# Side-chain changes in a minibinder against a VapC family toxin

The starting design was a helical minibinder of 76 residues, modelled against a type II toxin-antitoxin system VapC family toxin from a Chloroflexota bacterium.

Starting design: MSEFIKLLKEFAKEKLGLDLDSISEEELEEFERFYYQNPLEQFKKIFEKLGVPLTFEDFRITNRGFRKFIREEEKR

Target: MTEIPARVIDASVAGAIVFREPRRPEALSLVRRVRIFAPNLLPYELVSIARTKTVREPDTAADVALFLSTALDEIDVILVPVDFSETLRLALETGLSTYDASYLFVSLMLDAPLVTFDNRLKQAHDALA

Co-folded model of the target and the binder:
Amino acid sequence: MTEIPARVIDASVAGAIVFREPRRPEALSLVRRVRIFAPNLLPYELVSIARTKTVREPDTAADVALFLSTALDEIDVILVPVDFSETLRLALETGLSTYDASYLFVSLMLDAPLVTFDNRLKQAHDALA
Amino acid sequence: MSEFIKLLKEFAKEKLGLDLDSISEEELEEFERFYYQNPLEQFKKIFEKLGVPLTFEDFRITNRGFRKFIREEEKR
């Protein structure tokens, strides 16, 4: 089969790439030569991460804002909607937040591996795969 | 008719027992265009038009079967 593989990323992986975190090389290696998907929620989570970084380290504010402004162009992510009822059902079944369950939904809907640095999200995905 | 649409019709008939000949060519072309971004929505549209309910778990089984069907036919 010659299809380019699909991967779903969450905010932990996207944030490592966008904000140049120490795990950026690992994150890049996990998503090379693939089509990258995420729920429409991802940009909002990146804004939340940017806020946290700025509050914690105010001297980085200009760099953080710059990285945020180009985030989606850098990753080339395809943003997809989620089914609200199924996302709720997945959150209730797994104990995840509805925000984390959104990434799980996209992974299950596309039948594509979920790439995350969050162990709880990874364990929930693996239990249902 | 594209090879994708031909395979979709064959898959539906052989594996699901569903006849897609009543689905218009335009609707099948829309399915082909958007399938890889949102296969759930595309299968739900087809099943709704045929009056057949589709749970999320049934969708996952169906979609995995379709991807396997395409892969097996391309080996011939």
């Amino acid at each position: 089969m010659t299809e380019i593989p699909a991967r779903v990323i969450d905010a932990s992986v996207a944030g490592a790439i966008v904000f140049r975190e120490p795990r950026r090389p690992e994150a890049l290696s996990l998503v090379r030569r693939v089509r990258i998907f995420a729920p429409n929620l991802l940009p909002y989570e990146l804004v939340s991460i940017a806020r946290t970084k700025t509050v914690r380290e105010p001297d980085t504010a200009a760099d953080v804002a710059l990285f945020l402004s180009t985030a989606l162009d850098e990753i080339d992510v395809i943003l997809v909607p989620v089914d609200f009822s199924e996302t709720l059902r997945l959150a209730l079944e797994t104990g995840l937040s509805t925000y984390d369950a959104s990434y799980l939904f996209v992974s299950l809907m596309l039948d594509a591996p979920l790439v995350t640095f969050d162990n709880r999200l990874k364990q929930a995905h693996d239990a249902l795969a | 008719m594209s090879e994708f649409i031909k395979l979709l019709k064959e898959f539906a008939k052989e594996k699901l027992g569903l006849d897609l000949d009543s689905i218009s060519e335009e609707e099948l072309e829309e399915f082909e265009r958007f399938y890889y971004q949102n296969p759930l929505e595309q299968f739900k549209k087809i099943f709704e038009k045929l009056g057949v309910p589709l749970t999320f778990e049934d969708f996952r089984i169906t979609n995995r079967g379709f991807r396997k069907f395409i892969r097996e036919e391309e080996k011939r």

Every structure here was computed, and every binding outcome was inferred from those structures rather than measured.

Binder Asn38, Pro39, Leu40, Phe56 and Phe59 gathered around target Met109, part of a hydrophobic helical patch that included Phe105, Leu108 and Leu110. Salt bridges joined binder Lys44 to target Asp83, and binder Arg64 and Arg67 to target Asp111. Each step changed binder residues in the incumbent, the best design so far, and was judged against it.

## Step 1: p.Phe59Leu and p.Glu74Gln

Binder Phe59, which rested on target Met109, became leucine, and Glu74, which touched target Met1, became glutamine. The variant was predicted to bind far worse and could not be placed reliably. Losing the aromatic ring may have mattered, but the two changes were not separated.

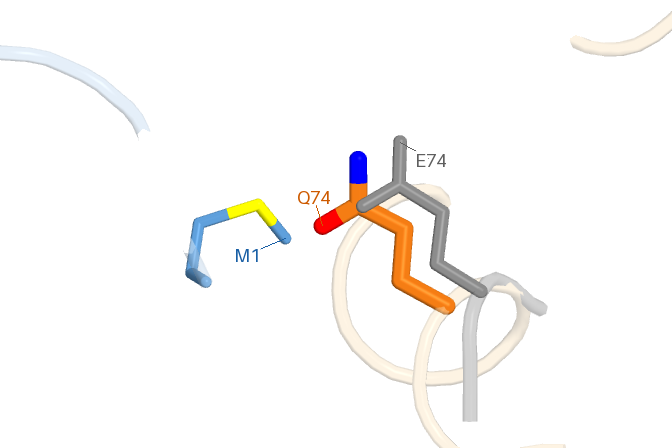
The p.Glu74Gln change is overlaid on the incumbent's pose near target Met1, with the old side chain gray, the new one orange and the target residue blue. Only one of the repeated predictions is pictured each time, with dashes for its possible hydrogen bonds; some don't hold up in repeat predictions, and the text doesn't count them.

## Step 2: p.Phe56Lys

Lysine replaced binder Phe56, whose ring lay against target Glu86, Phe105, Leu108 and Met109. Predicted binding was far worse. No dependable pose emerged, probably because a charged side chain suited this largely nonpolar site poorly.

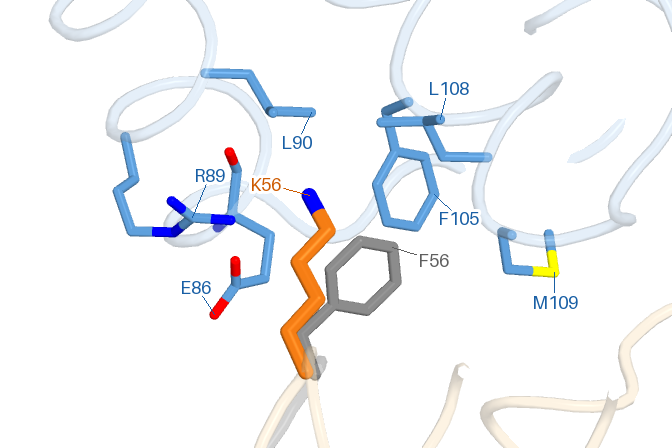
The p.Phe56Lys change is overlaid on the incumbent's pose among target Glu86, Phe105, Leu108 and Met109.

## Step 3: p.Gln37Thr

Binder Gln37, which only grazed target Phe37, Val80, Met109 and Leu110, became threonine. This design was predicted to bind better and became the incumbent. Thr37 settled against target Val80, and binder Leu40 gained contact with target Asp83. A short, branched side chain bearing a methyl group plausibly fitted the valine better than flexible, polar glutamine did.

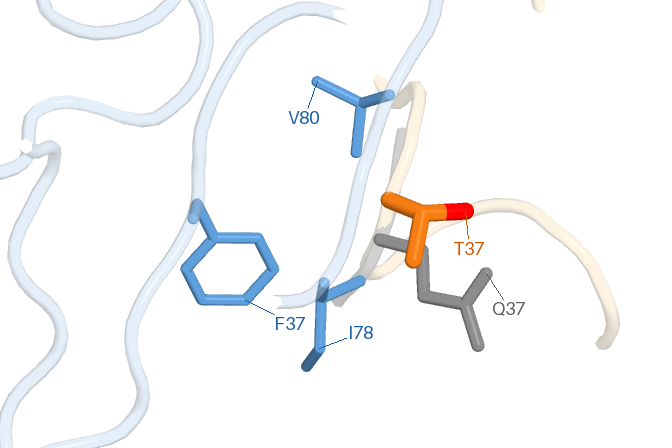
The p.Gln37Thr change is shown with target Phe37, Ile78 and Val80.

## Step 4: p.Leu54Gln

Glutamine replaced binder Leu54, a loop residue without persistent target contact. The result was predicted to bind far worse, and its placement was uncertain. Interface contacts did not explain this; the leucine may have supported the binder's own fold near Phe56.

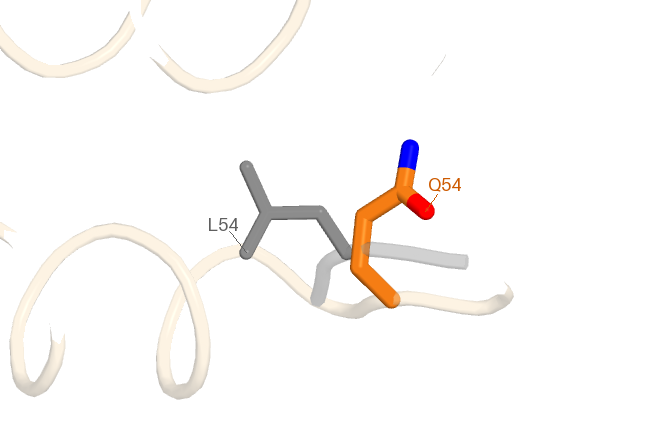
The p.Leu54Gln change is overlaid on the incumbent's pose, with no target residue near enough to draw.

## Step 5: p.Arg60Trp

Binder Arg60, in light contact with target Leu108, Leu128 and Ala129, became tryptophan. Modelled binding was far worse, with no trustworthy pose. A rigid, bulky ring may not have fitted where a flexible arginine could.

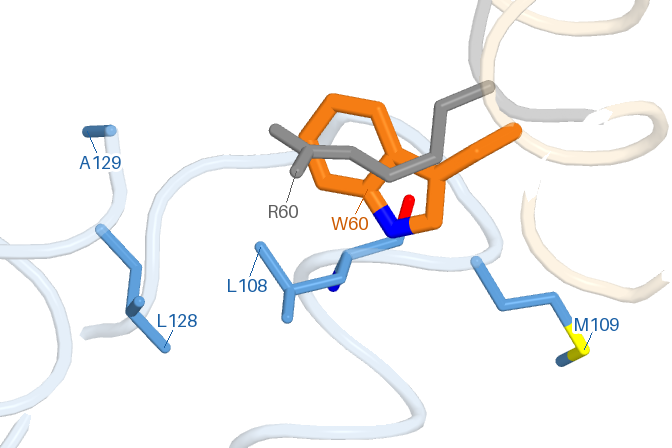
The p.Arg60Trp change is shown with target Leu108, Met109, Leu128 and Ala129.

## Step 6: p.Phe59Trp

Tryptophan replaced binder Phe59, which met target Met109 from the binder's fourth helix. The variant was predicted to bind far worse. Trp59 still reached Met109, and binder Arg60 closed against target Leu108, so the contacts offered no clear cause. The larger ring may have fitted less comfortably.

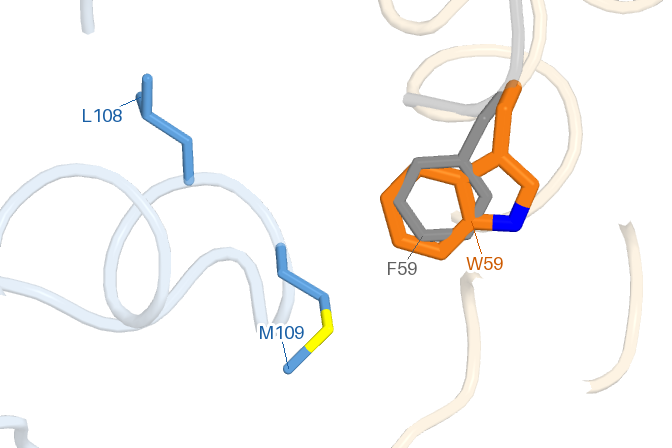
The p.Phe59Trp change appears beside target Leu108 and Met109.

## Step 7: p.Asn38Tyr

Binder Asn38, a loop residue that brushed target Pro81 and Met109, became tyrosine. The prediction was for far worse binding. Tyr38 lay against target Val80 and Pro81, and binder Arg60 and Glu74 gained contacts, but binder Phe56 left target Met109 and binder Arg67 lost its salt bridge to target Asp111. Accommodating the ring apparently cost more valuable interactions than it supplied.

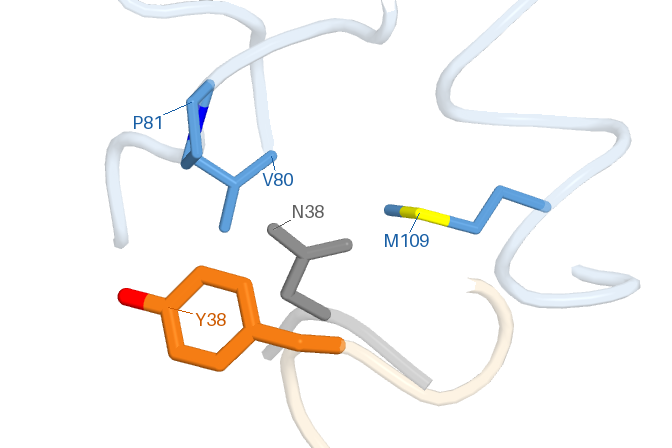
The p.Asn38Tyr change is shown with target Val80, Pro81 and Met109.

## Step 8: p.Phe56Leu

Leucine took the place of binder Phe56 amid target Glu86, Phe105, Leu108 and Met109. It was predicted to bind far worse. Leu56 kept Glu86 and Phe105, adding a backbone hydrogen bond to the former, but no longer reached Leu108 or Met109. Binder Arg60 gained a hydrogen bond to the target backbone while binder Arg67 lost one. Leucine was probably too small to span the site.

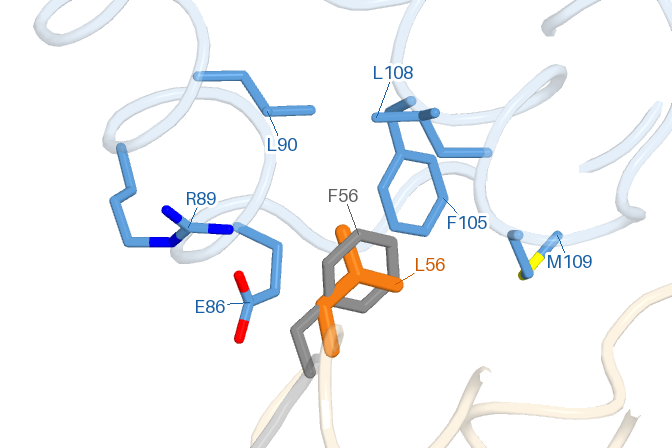
The p.Phe56Leu change appears among target Glu86, Phe105, Leu108 and Met109.

## Step 9: p.Thr37Tyr and p.Pro39Phe

Binder Thr37, against target Val80, became tyrosine, and Pro39, against target Met109 and Leu110, became phenylalanine. The pair was predicted to bind far worse and gave no reliable pose. Crowding by the rings, or loss of proline at the start of the binder's third helix, could have been responsible.

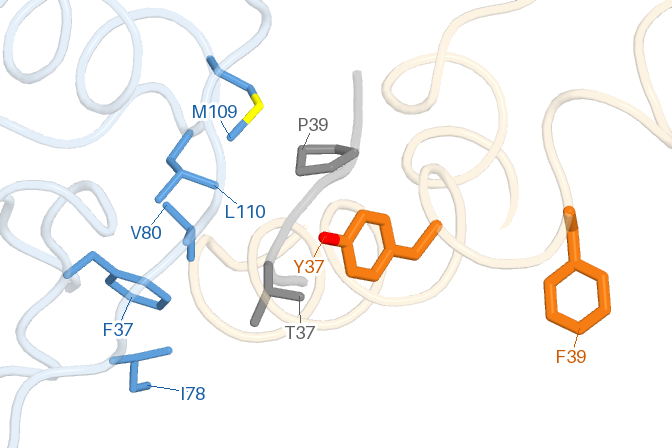
The p.Thr37Tyr and p.Pro39Phe changes are overlaid on the incumbent's pose near target Phe37, Val80, Met109 and Leu110.

## Step 10: p.Thr37Ser

Serine replaced binder Thr37, which leaned on target Val80. This variant was predicted to bind worse, so threonine stayed. Ser37 only skimmed target Phe37, Val80, Met109 and Leu110, as glutamine had, suggesting that threonine's methyl group secured the contact.

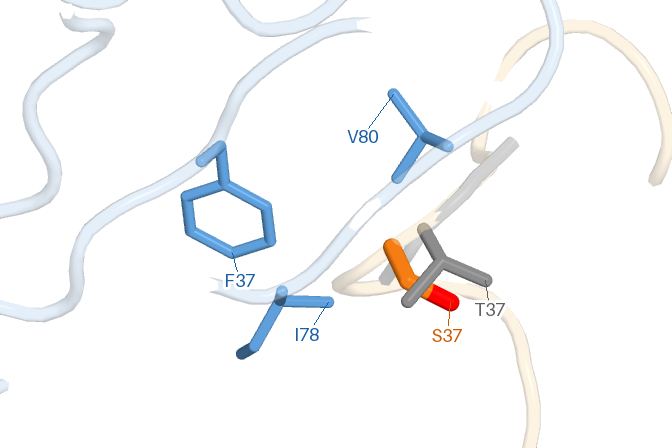
The p.Thr37Ser change is shown with target Phe37, Ile78 and Val80.

## Step 11: p.Tyr36Trp and p.Phe59Ile

Binder Tyr36, loosely touching target Phe37 and Leu110, became tryptophan, while Phe59, on target Met109, became isoleucine. Computed binding was far worse, and the pose was unresolved. Neither change was isolated, although the result matched the earlier replacements of Phe59.

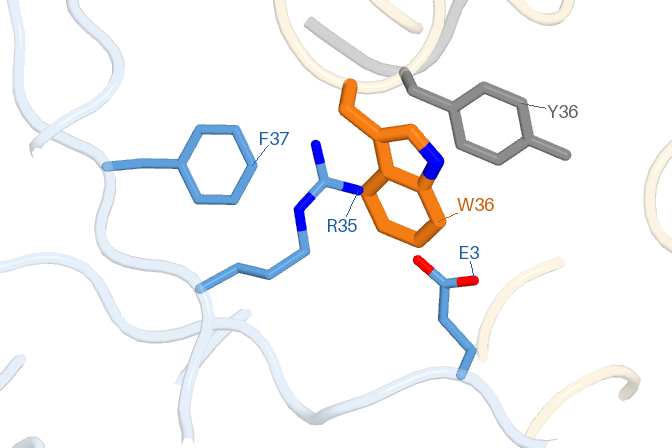
The p.Tyr36Trp change appears beside target Glu3, Arg35 and Phe37.

## Step 12: p.Tyr36Leu and p.Arg71Lys

Leucine replaced binder Tyr36, which grazed target Phe37 and Leu110, and lysine replaced binder Arg71, which had no lasting target contact. The design was predicted to bind better, and both changes joined Thr37 in the incumbent. Leu36 nestled against target Phe37, binder Arg60 engaged target Leu108, and Lys71 remained without a steady partner. Closer hydrophobic contact by Leu36 was a plausible cause, but neither change could be credited alone.

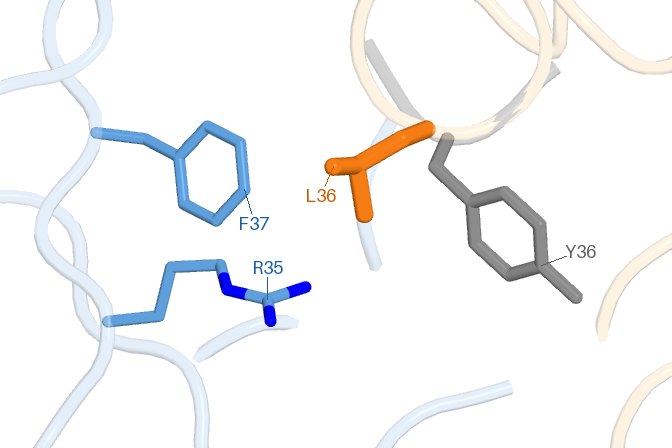
The p.Tyr36Leu change is shown with target Arg35 and Phe37.

## Step 13: p.Leu40Tyr

Binder Leu40, which touched target Asp83, Phe105 and Met109 from the third helix, became tyrosine. Predicted to bind better, this variant became the incumbent. Tyr40 had the same partners, so no new contact explained the gain. Its ring may have covered Phe105 and Met109 more fully, with a hydroxyl compatible with nearby Asp83.

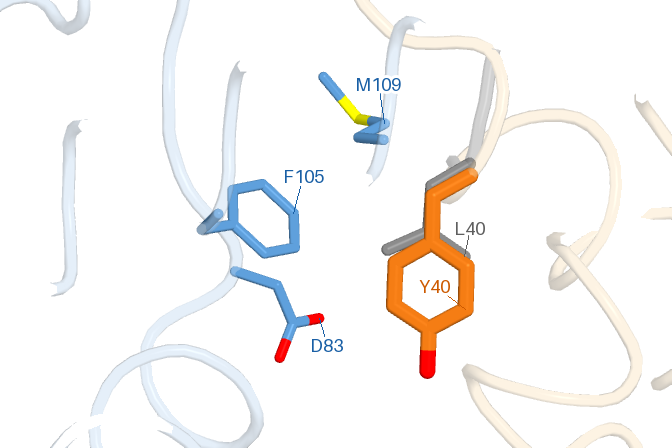
The p.Leu40Tyr change appears among target Asp83, Phe105 and Met109.

## Step 14: p.Arg60Trp

Tryptophan replaced binder Arg60, which now lay along target Leu108 and hydrogen-bonded to the backbone of target Leu128. The variant was predicted to bind far worse and had no convincing placement. Because the same change also fared badly when Arg60 made only light contact, bulk or lost charge seemed a likelier cause than the hydrogen bond alone.

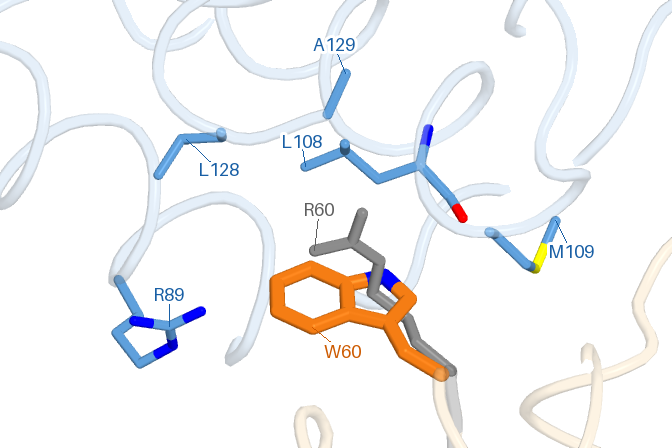
The p.Arg60Trp change is overlaid on the incumbent's pose near target Arg89, Leu108, Met109, Leu128 and Ala129.

## Step 15: p.Phe56Val and p.Arg67Val

Valines replaced binder Phe56, seated on target Glu86, Phe105, Leu108 and Met109, and binder Arg67, salt-bridged to target Asp111. Predicted binding was far worse. The pose shifted: Val56 still met the hydrophobic patch and binder Tyr40 hydrogen-bonded to target Asp83, but Val67 found no steady partner. Binder Leu36, Thr37 and Pro39 left target Phe37, Val80 and Met109, respectively, and binder Glu57 approached the like-charged target Glu86. Either change could have driven the rearrangement.

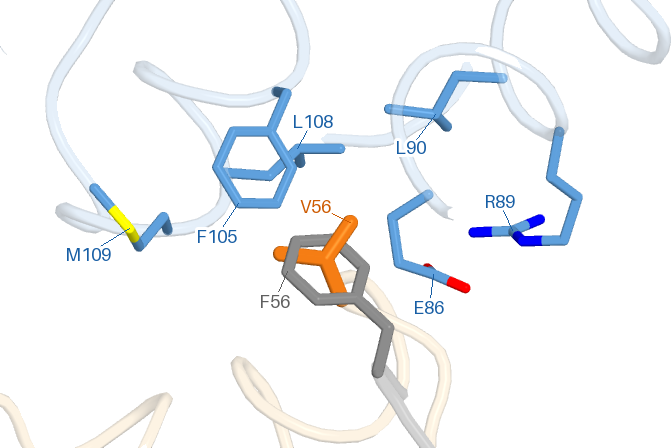
The p.Phe56Val change is shown with target Glu86, Arg89, Phe105, Leu108 and Met109.

## Step 16: p.Phe56Tyr

Binder Phe56, in contact with target Glu86, Phe105, Leu108 and Met109, became tyrosine. This design was predicted to bind far worse. It could not be positioned with confidence, suggesting that the site lacked room or a suitable partner for even one added hydroxyl.

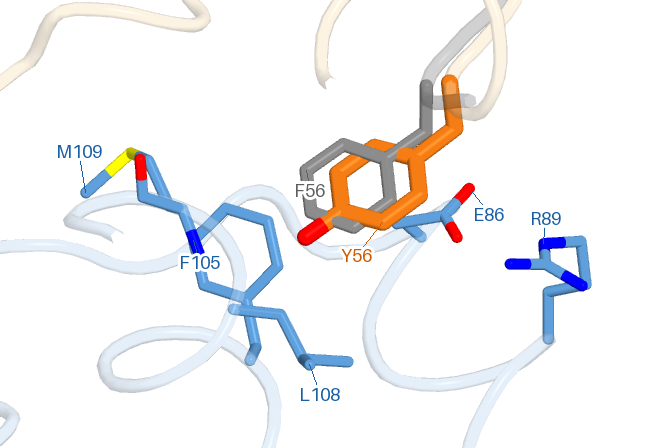
The p.Phe56Tyr change is overlaid on the incumbent's pose among target Glu86, Phe105, Leu108 and Met109.

## The resulting design and the target's preferences

The best design, from step 13, carried p.Tyr36Leu, p.Gln37Thr, p.Leu40Tyr and p.Arg71Lys. It was predicted to bind far better than the start, with a confidently modelled interface.

Final design: MSEFIKLLKEFAKEKLGLDLDSISEEELEEFERFYLTNPYEQFKKIFEKLGVPLTFEDFRITNRGFRKFIKEEEKR

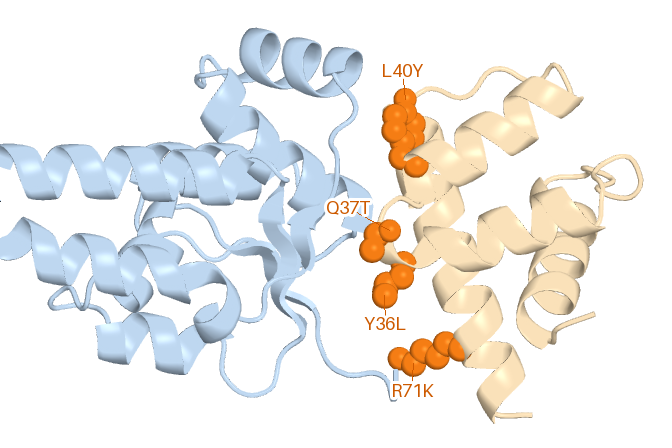
The whole final complex is shown with the target pale blue, the binder pale orange and the side chains that differ from the start as orange spheres.

The predictions favored close hydrophobic coverage of target Phe105, Leu108, Met109 and Leu110, supplied by binder Pro39, a tyrosine at position 40 and phenylalanines at 56 and 59. Every variant that replaced either phenylalanine was predicted to bind far worse. Beside this patch, the models preferred threonine at binder position 37 against target Val80 and, less certainly, leucine at 36 against target Phe37. Positive side chains at binder positions 44, 64 and 67 complemented target Asp83 and Asp111, although none was tested alone. The predictions also favored keeping binder Leu54, despite its lack of steady target contact, and avoiding bulky aromatics in place of binder Asn38 and Arg60.